# Designing a minibinder against GumN

Our target is the polysaccharide biosynthesis protein GumN from Marinobacterium.

Target sequence: MLFCAPPLWAQSPVWRIADGSSVLYLGATVHMLRPGDLPLPGVFDEVYAQSDVLLFEADLGALAQPDVQGLIAQGMVYADGGSLSEHVSESTWQRLERYAVSHGLAPQMLQPLRPSGVFLTLLGIEMMRLGATEEGVDMRLYRQALDDGKPVIGLETIEQHLEYLFSMGEEDPDLFMTQVLDELEVDSAMLDTLIDAWRRGDEAVLYDELVLQLKLEYEPLYRTLVLERNRLWWSQIEALLHSPQTELVLVGAAHLVGPDGLLSRARGLGFTVEAMQ

Starting binder: DDDLDVDITLEGDIVEVTVTLDEDSDVEVENLRVFVFAIDDDGDENPLLPLNVWSFAGNTFTFYSVYPKADDDIDSIRVIVKDADGDVLWEETI

Co-folded model of the target and the binder:
């Protein structure tokens, strides 16, 4: 049998980061999952049990509160009574109108929405059409941590999180709307590919599917949504790597993979990075 | 008994629906669903675009939807509150 060599492949969406005796786990999340995508990979149960504290991108408990949801709703619309068609080119608006009509939406419903509001609303509708729900990896583990009394921390304050959220598309609305409308062409086969790669912890496929086009074609957005957030988070993660606690840091897969991802950052600084099985 | 209060506020381009349940209600606040429709001059109903995922605190459920204030064709707004089984708990047109 010519295939006796041990297989060398990543087998989970969780990585162990170590510096001497200090250990931290980086887990890749998917924010919306379909029922058929469950159960989560067993590695999450293993590292969760070993972890003293869980860290998420933001304070998920605070985000769920009605007062913060009200701030989110207010931030999704133009405060001054402006309209989206006045903030994008005529050709972009016509594309948005066609999208709305083809999905049974009156185009006038889009007019009050800022670019970030369009993204949040339409992406949510599209993912639900594919059978995904809001209870993804992060919300499931967050709820378990609350039930178990395990400490949880957000890497971003609510103010920081909302600032990132509502800055999307304000600098170049036409470019952002093009990105949004291109990304709304998701089908179940594309989602299957993404989920399979996520389960295997396949950094190359995850990079190609989640990051590469954004980085190459929409670079200012890539800087805001990935690079700046990763920089903010890394200073905290590095400090945690010097603590005696064991931490589980749960962030979207796009933040972990590729040359600017947190995994590459850790490798470049000389930390031991090991994919978990 | 399913006693509830519904408060509807239109401000700018947002309609806010706040549902408050009595303490002894047999409906759980997390099971409430709110639907909002614009009714035009011809009587045609169009669902308004939601701005949030269901949010609640204590006995209060809050829902936000787009209200395209500049759309002169909107005649009225129909608000429906249902439980998770789809039973209508409250309905009004304003």
């Amino acid at each position: 049998m010519l295939f006796c060599a041990p297989p060398l492949w990543a087998q989970s969406p969780v990585w162990r980061i170590a510096d001497g005796s200090s250990v931290l786990y980086l887990g890749a999340t998917v924010h919306m999952l379909r029922p058929g995508d469950l159960p989560l990979p067993g590695v999450f149960d293993e590292v969760y049990a070993q972890s003293d504290v869980l860290l998420f991108e933001a304070d998920l408990g605070a985000l769920a509160q009605p007062d913060v949801q009200g701030l989110i709703a207010q931030g999704m619309v133009y405060a001054d009574g402006g309209s989206l068609s006045e903030h994008v080119s005529e050709s972009t608006w016509q594309r948005l109108e066609r999208y709305a009509v083809s999905h049974g939406l009156a185009p006038q419903m889009l007019q009050p929405l800022r670019p970030s509001g369009v993204f949040l609303t339409l992406l949510g509708i599209e993912m639900m059409r594919l059978g995904a729900t809001e209870e993804g990896v992060d919300m499931r583990l967050y709820r378990q941590a609350l039930d178990d009394g395990k400490p949880v921390i957000g890497l971003e304050t609510i103010e920081q999180h909302l600032e990132y959220l509502f800055s999307m598309g304000e600098e170049d609305p036409d470019l952002f709307m093009t990105q949004v409308l291109d990304e709304l062409e998701v089908d179940s086969a594309m989602l299957d590919t993404l989920i399979d790669a996520w389960r295997r912890g396949d950094e190359a496929v995850l990079y190609d599917e989640l990051v590469l086009q954004l980085k190459l074609e929409y670079e200012p957005l890539y800087r805001t949504l990935v690079l700046e957030r990763n920089r903010l988070w890394w200073s905290q993660i590095e400090a945690l790597l010097h603590s005696p606690q064991t931490e589980l840091v749960l962030v979207g897969a796009a933040h972990l993979v590729g040359p600017d991802g947190l995994l590459s950052r850790a490798r470049g600084l000389g930390f031991t990075v090991e994919a978990m099985q | 008994d399913d006693d509830l209060d519904v408060d509807i506020t239109l401000e700018g381009d947002i309609v806010e629906v706040t549902v408050t349940l009595d303490e002894d209600s047999d409906v759980e606040v997390e099971n409430l669903r709110v639907f909002v429709f614009a009714i035009d001059d011809d009587g045609d109903e169009n669902p308004l675009l939601p701005l949030n995922v269901w949010s609640f605190a204590g006995n209060t459920f809050t829902f936000y939807s787009v209200y395209p204030k500049a759309d002169d064709d909107i005649d009225s707004i129909r608000v429906i509150v249902k439980d998770a089984d789809g039973d209508v708990l409250w309905e009004e047109t304003i």

Every structure here, and the effect of every change, is predicted by computation rather than measured.

## The binder's nonpolar contacts

Let's begin with L49I, in a binder loop. Think of it as neutral for predicted binding. Leu49 rests against the target's Leu105, Met109 and Thr121, and isoleucine keeps those partners while adding Leu110. This greasy patch seems to accept either shape. The starting design remains our parent, the best design so far.

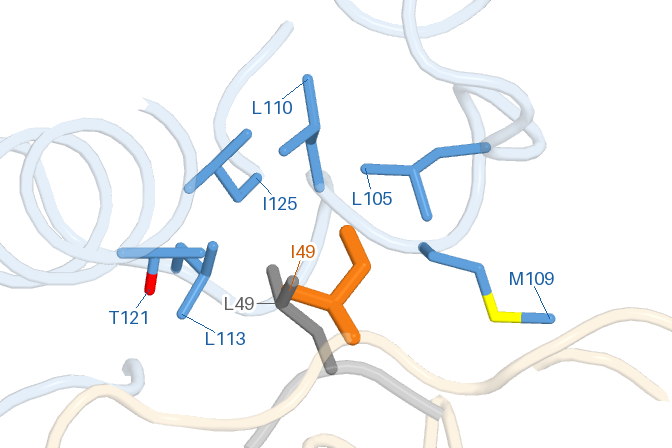
L49I beside target Leu105, Met109, Leu110 and Thr121, with the old side chain gray, the new one orange and the target's residues blue. In every panel, a dashed line is a polar contact in that particular model; the discussion ignores those that don't recur across predictions.

After I14N and F56A together, the binder is predicted to hold the target far more loosely than the parent does. Ile14 had covered the target's Ala73, Gln74 and Val77, while Phe56 only grazed Pro66. Now the binder can't be placed reliably. I suspect the lost nonpolar contact at 14, but we can't separate the changes.

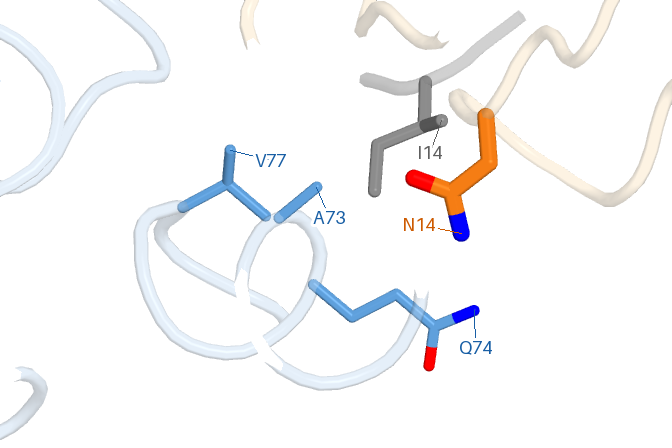
I14N beside target Ala73, Gln74 and Val77.

Scoring L51N suggests much poorer predicted binding. The binder's Leu51 reaches from its loop to Ala73 and Met76 on a target helix, and with asparagine no convincing complex emerges. An amide is probably costly to bury against those nonpolar side chains.

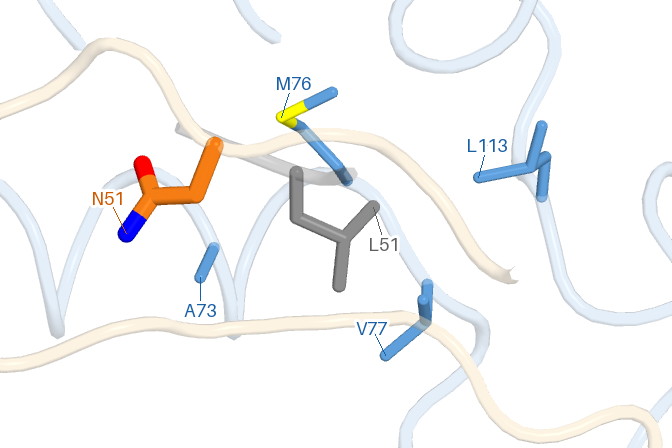
L51N laid onto the parent's pose, near target Ala73, Met76, Val77 and Leu113.

## Around the target's Pro112 and Met109

Now take D13L, and think of it as a downgrade to predicted binding. The binder's loop residue Asp13 leans on target Pro112, whereas leucine only brushes Pro112 and Tyr78. Contacts also rearrange elsewhere, with binder Leu48 leaving target Met109. Apparently a greasier side chain doesn't help everywhere.

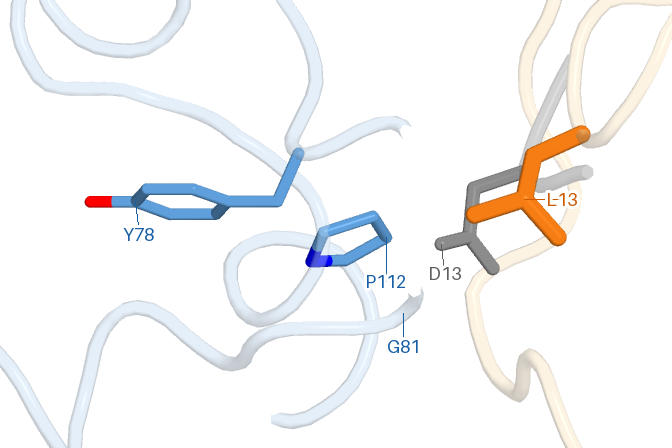
D13L near target Tyr78, Gly81 and Pro112.

After P47V, in the binder's fourth strand, the predicted grip is about as tight as the parent's. Proline skims target Met109, and valine skims both Met109 and Leu105. Binder Asn46 picks up target Ala106, but position 47 itself stays peripheral, which may be why little changes. We keep proline.

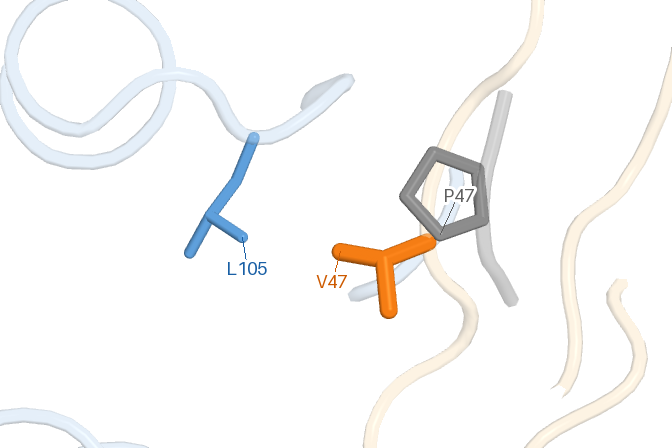
P47V near target Leu105.

## Strands and loops facing the target's helices

Scoring S55H with Y64L, on the fifth and sixth strands, predicts far poorer binding. Ser55 sat against the target's Pro66 and Gln69, while His55 instead makes a backbone hydrogen bond to Glu134. Leu64 keeps tyrosine's target partners, Gln69, Gly70 and Ala73, but binder Ile14 loses target Gln74, and binder Leu51 loses target Met76. Either change might unsettle the fit along this helix.

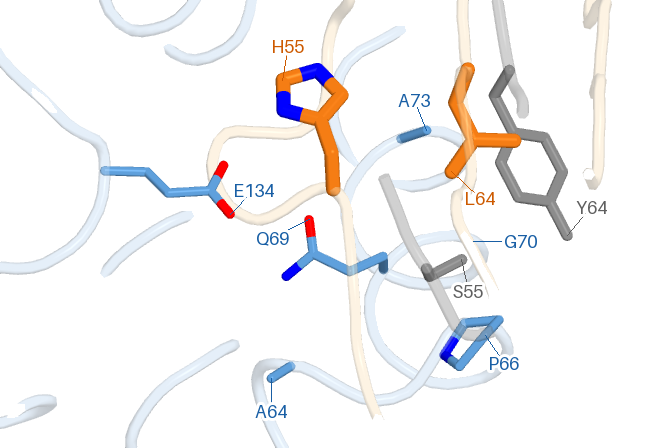
Y64L and S55H among target Pro66, Gln69, Gly70, Ala73 and Glu134.

The next trial pairs L49N with Y67F. Think of it as a large predicted downgrade. In the parent, Leu49 lies on the target's Leu105, Met109 and Thr121, and Tyr67 hardly reaches Pro112. The variant has no dependable placement. Since isoleucine is tolerated at 49, polarity there is the likelier culprit, though neither change is tested alone.

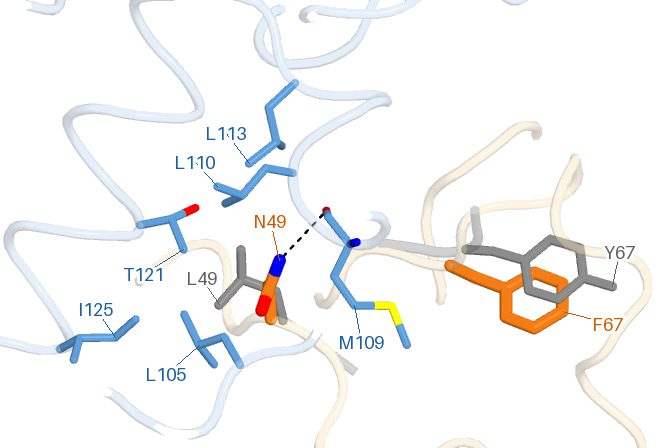
L49N and Y67F, with target Leu105, Met109, Leu110 and Thr121.

After L48V and T62I, we expect a much looser hold than the parent's. Yet the binder's loop position 48 still meets target Met109, and strand position 62 still just grazes target Pro66. The contacts don't explain this one.

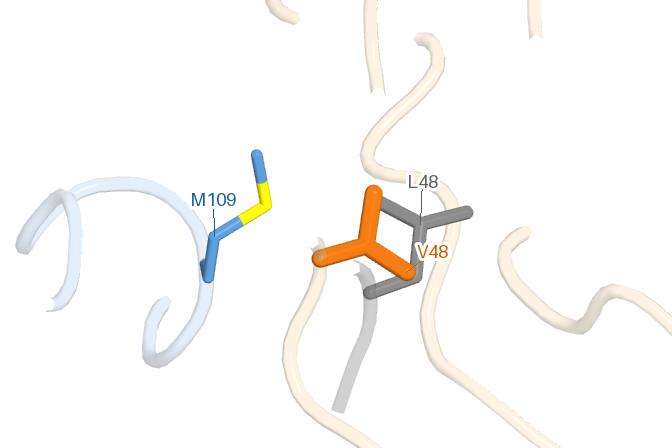
L48V beside target Met109.

Scoring V66Y, on the sixth strand, points to much weaker predicted binding. Valine fits against the target's Pro112 and Leu113. Tyrosine meets Val77 and Pro112, and the whole binder shifts. New contacts form, but binder Asp13, Ile14 and Leu48 lose target Pro112, Val77 and Met109, respectively. The ring is probably too large here. Our parent is still the starting design.

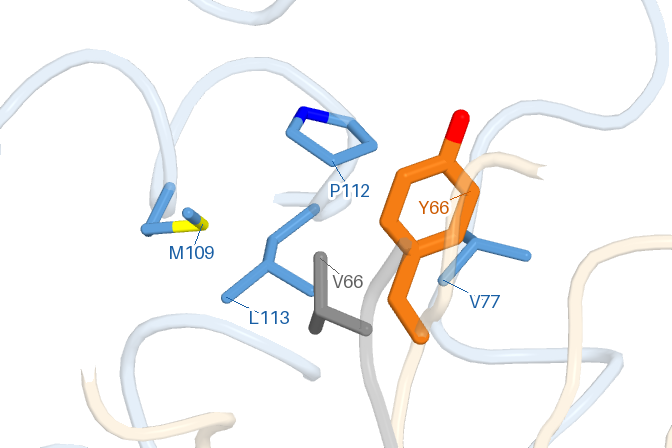
V66Y among target Val77, Met109, Pro112 and Leu113.

## The target's loops at Tyr78 and Pro112

Consider D13N with W54S. Think of this pair as an upgrade to predicted binding, and as our new parent. Where Asp13 rested only on target Pro112, Asn13 also meets Val77 and hydrogen-bonds to the backbone of Tyr78. An amide can donate a hydrogen bond, which a carboxylate can't. Binder Trp54 had no stable partner, and Ser54 lightly touches target Gln69. The new bond is an appealing explanation, but the credit belongs to the pair.

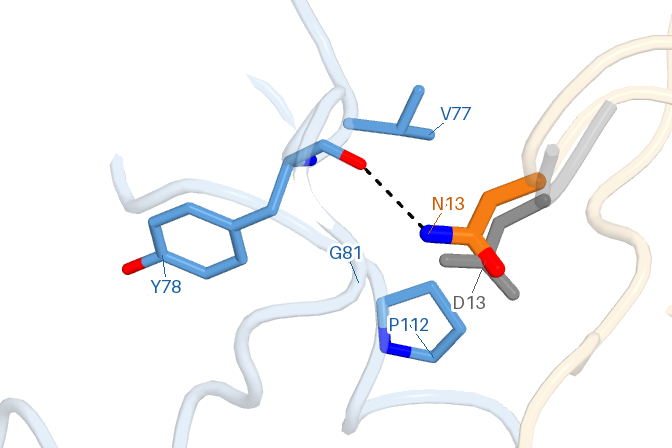
D13N beside target Val77, Tyr78, Gly81 and Pro112.

After V66A, the binder is predicted to hold on more tightly than that parent, so we carry alanine forward. It keeps valine's target partners, Pro112 and Leu113. Meanwhile binder Asn13 gains target Gly81 and a hydrogen bond to the backbone of Gly82, and binder Asn46 reaches target Ala106. Remember the tyrosine here: a smaller side chain plausibly lets the surfaces settle closer.

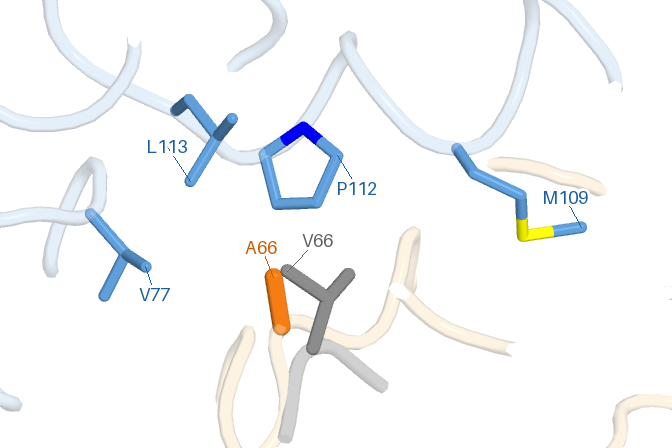
V66A among target Val77, Met109, Pro112 and Leu113.

## The edges of the interface

Scoring A38E with P50A suggests far poorer binding in the modelled complex. Ala38, on the third strand, just reaches target Met109, while glutamate finds no lasting partner. Loop position 50 grazes target Thr121 either way. Elsewhere, binder Asn13 loses target Gly81, and binder Leu49 trades target Leu110 for Leu113. A charge near a nonpolar patch could be responsible, as could a floppier loop.

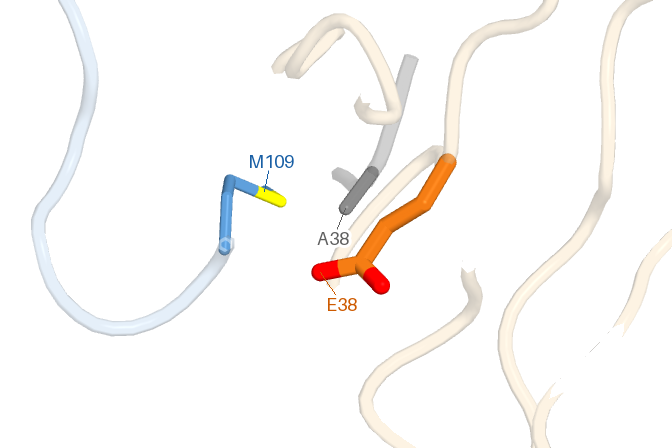
A38E near target Met109.

What about Y67G? Think of it as a predicted downgrade. Both residues make only glancing contact with target Pro112, but binder Asn13, while gaining target Ala79, loses Val77, Gly81 and its bond to Gly82. Perhaps glycine loosens a binder loop that helps position Asn13.

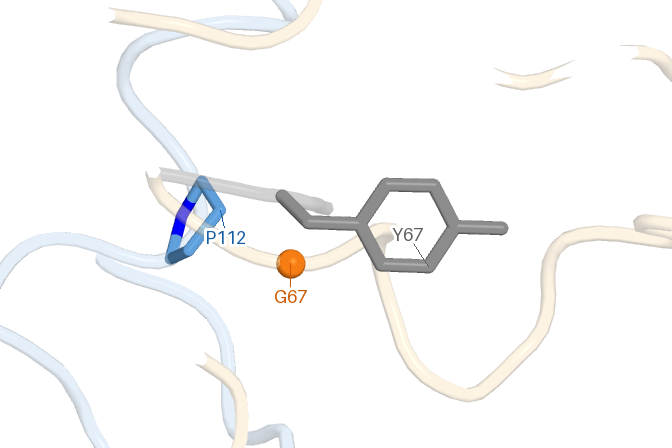
Y67G near target Pro112.

After N13Q, the predicted hold is about as tight as the parent's, and we keep asparagine. Glutamine meets the same target residues, Val77, Gly81 and Pro112, and preserves the hydrogen bonds to the backbone of Tyr78 and Gly82. The amide seems to matter more than the side chain's length.

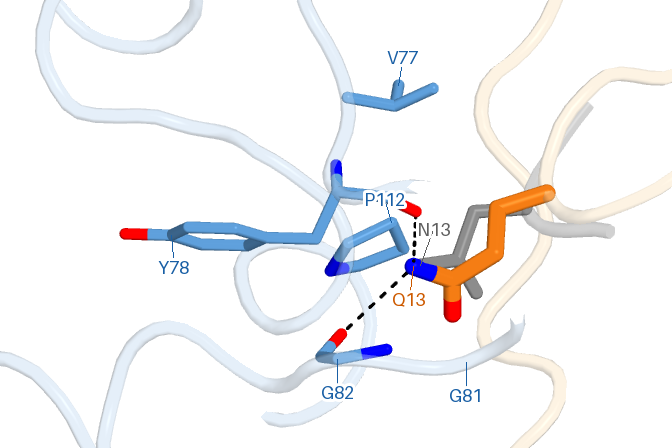
N13Q beside target Val77, Tyr78, Gly81, Gly82 and Pro112.

## The binder's fourth strand and adjoining loop

Scoring N46I with N52P predicts better binding, and both changes stay. On the strand, Asn46 touched target Ala106, while Ile46 lies against Met109. In the loop, Asn52 had no consistent partner, while Pro52 nestles against the target's Met76, Leu120 and Thr121. Binder Val53 gains target Gln69, though binder Leu51 gives up target Val77. Both changes bring nonpolar surfaces together, and proline may also stiffen the loop, so either could drive the gain.

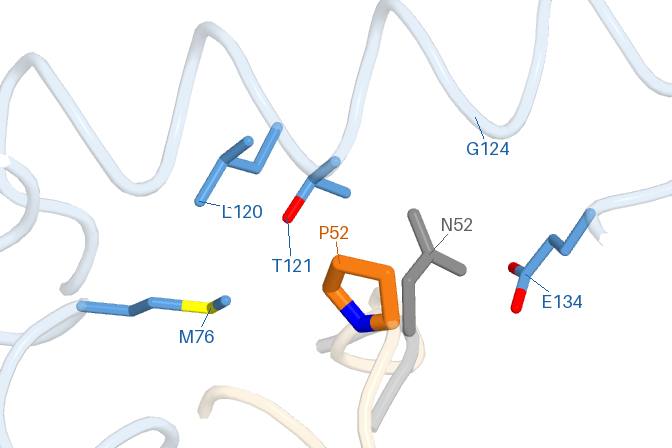
N52P beside target Met76, Leu120 and Thr121.

## The whole interface

The best design overall carries D13N, N46I, N52P, W54S and V66A. It has a confidently modelled interface and is predicted to bind far better than the start.

Its sequence: DDDLDVDITLEGNIVEVTVTLDEDSDVEVENLRVFVFAIDDDGDEIPLLPLPVSSFAGNTFTFYSAYPKADDDIDSIRVIVKDADGDVLWEETI

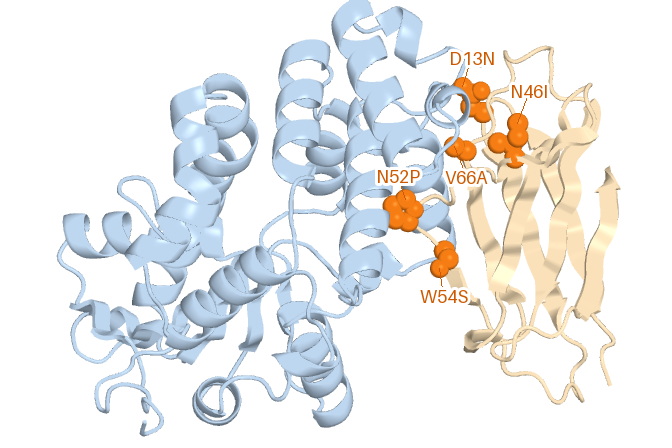
The whole final complex, with the target pale blue, the binder pale orange and the side chains that differ from the start as orange spheres.

So what does GumN want from a binder? The predictions favor nonpolar cover for its helices. Binder Ile14, Leu51, Pro52, Val53 and Tyr64 line the target's stretch from Gln69 to Val77, with Ser54 and Ser55 beside target Gln69. Binder Ile46, Leu48, Leu49 and Pro68 gather around target Met109, and position 49 takes leucine or isoleucine.

Against the target's loops, they favor a neutral amide at binder position 13, asparagine or glutamine, to hydrogen-bond with the backbone, and a small residue, alanine, at 66.

They argue against asparagine at 51, leucine at 13, a bulky ring at 66 and glycine at 67. More tentatively, because those changes come in pairs, they discourage polar residues at 14 and 49 and a charge at 38, and favor leaving Leu48, Pro50, Ser55, Phe56, Thr62 and Tyr64 as they are.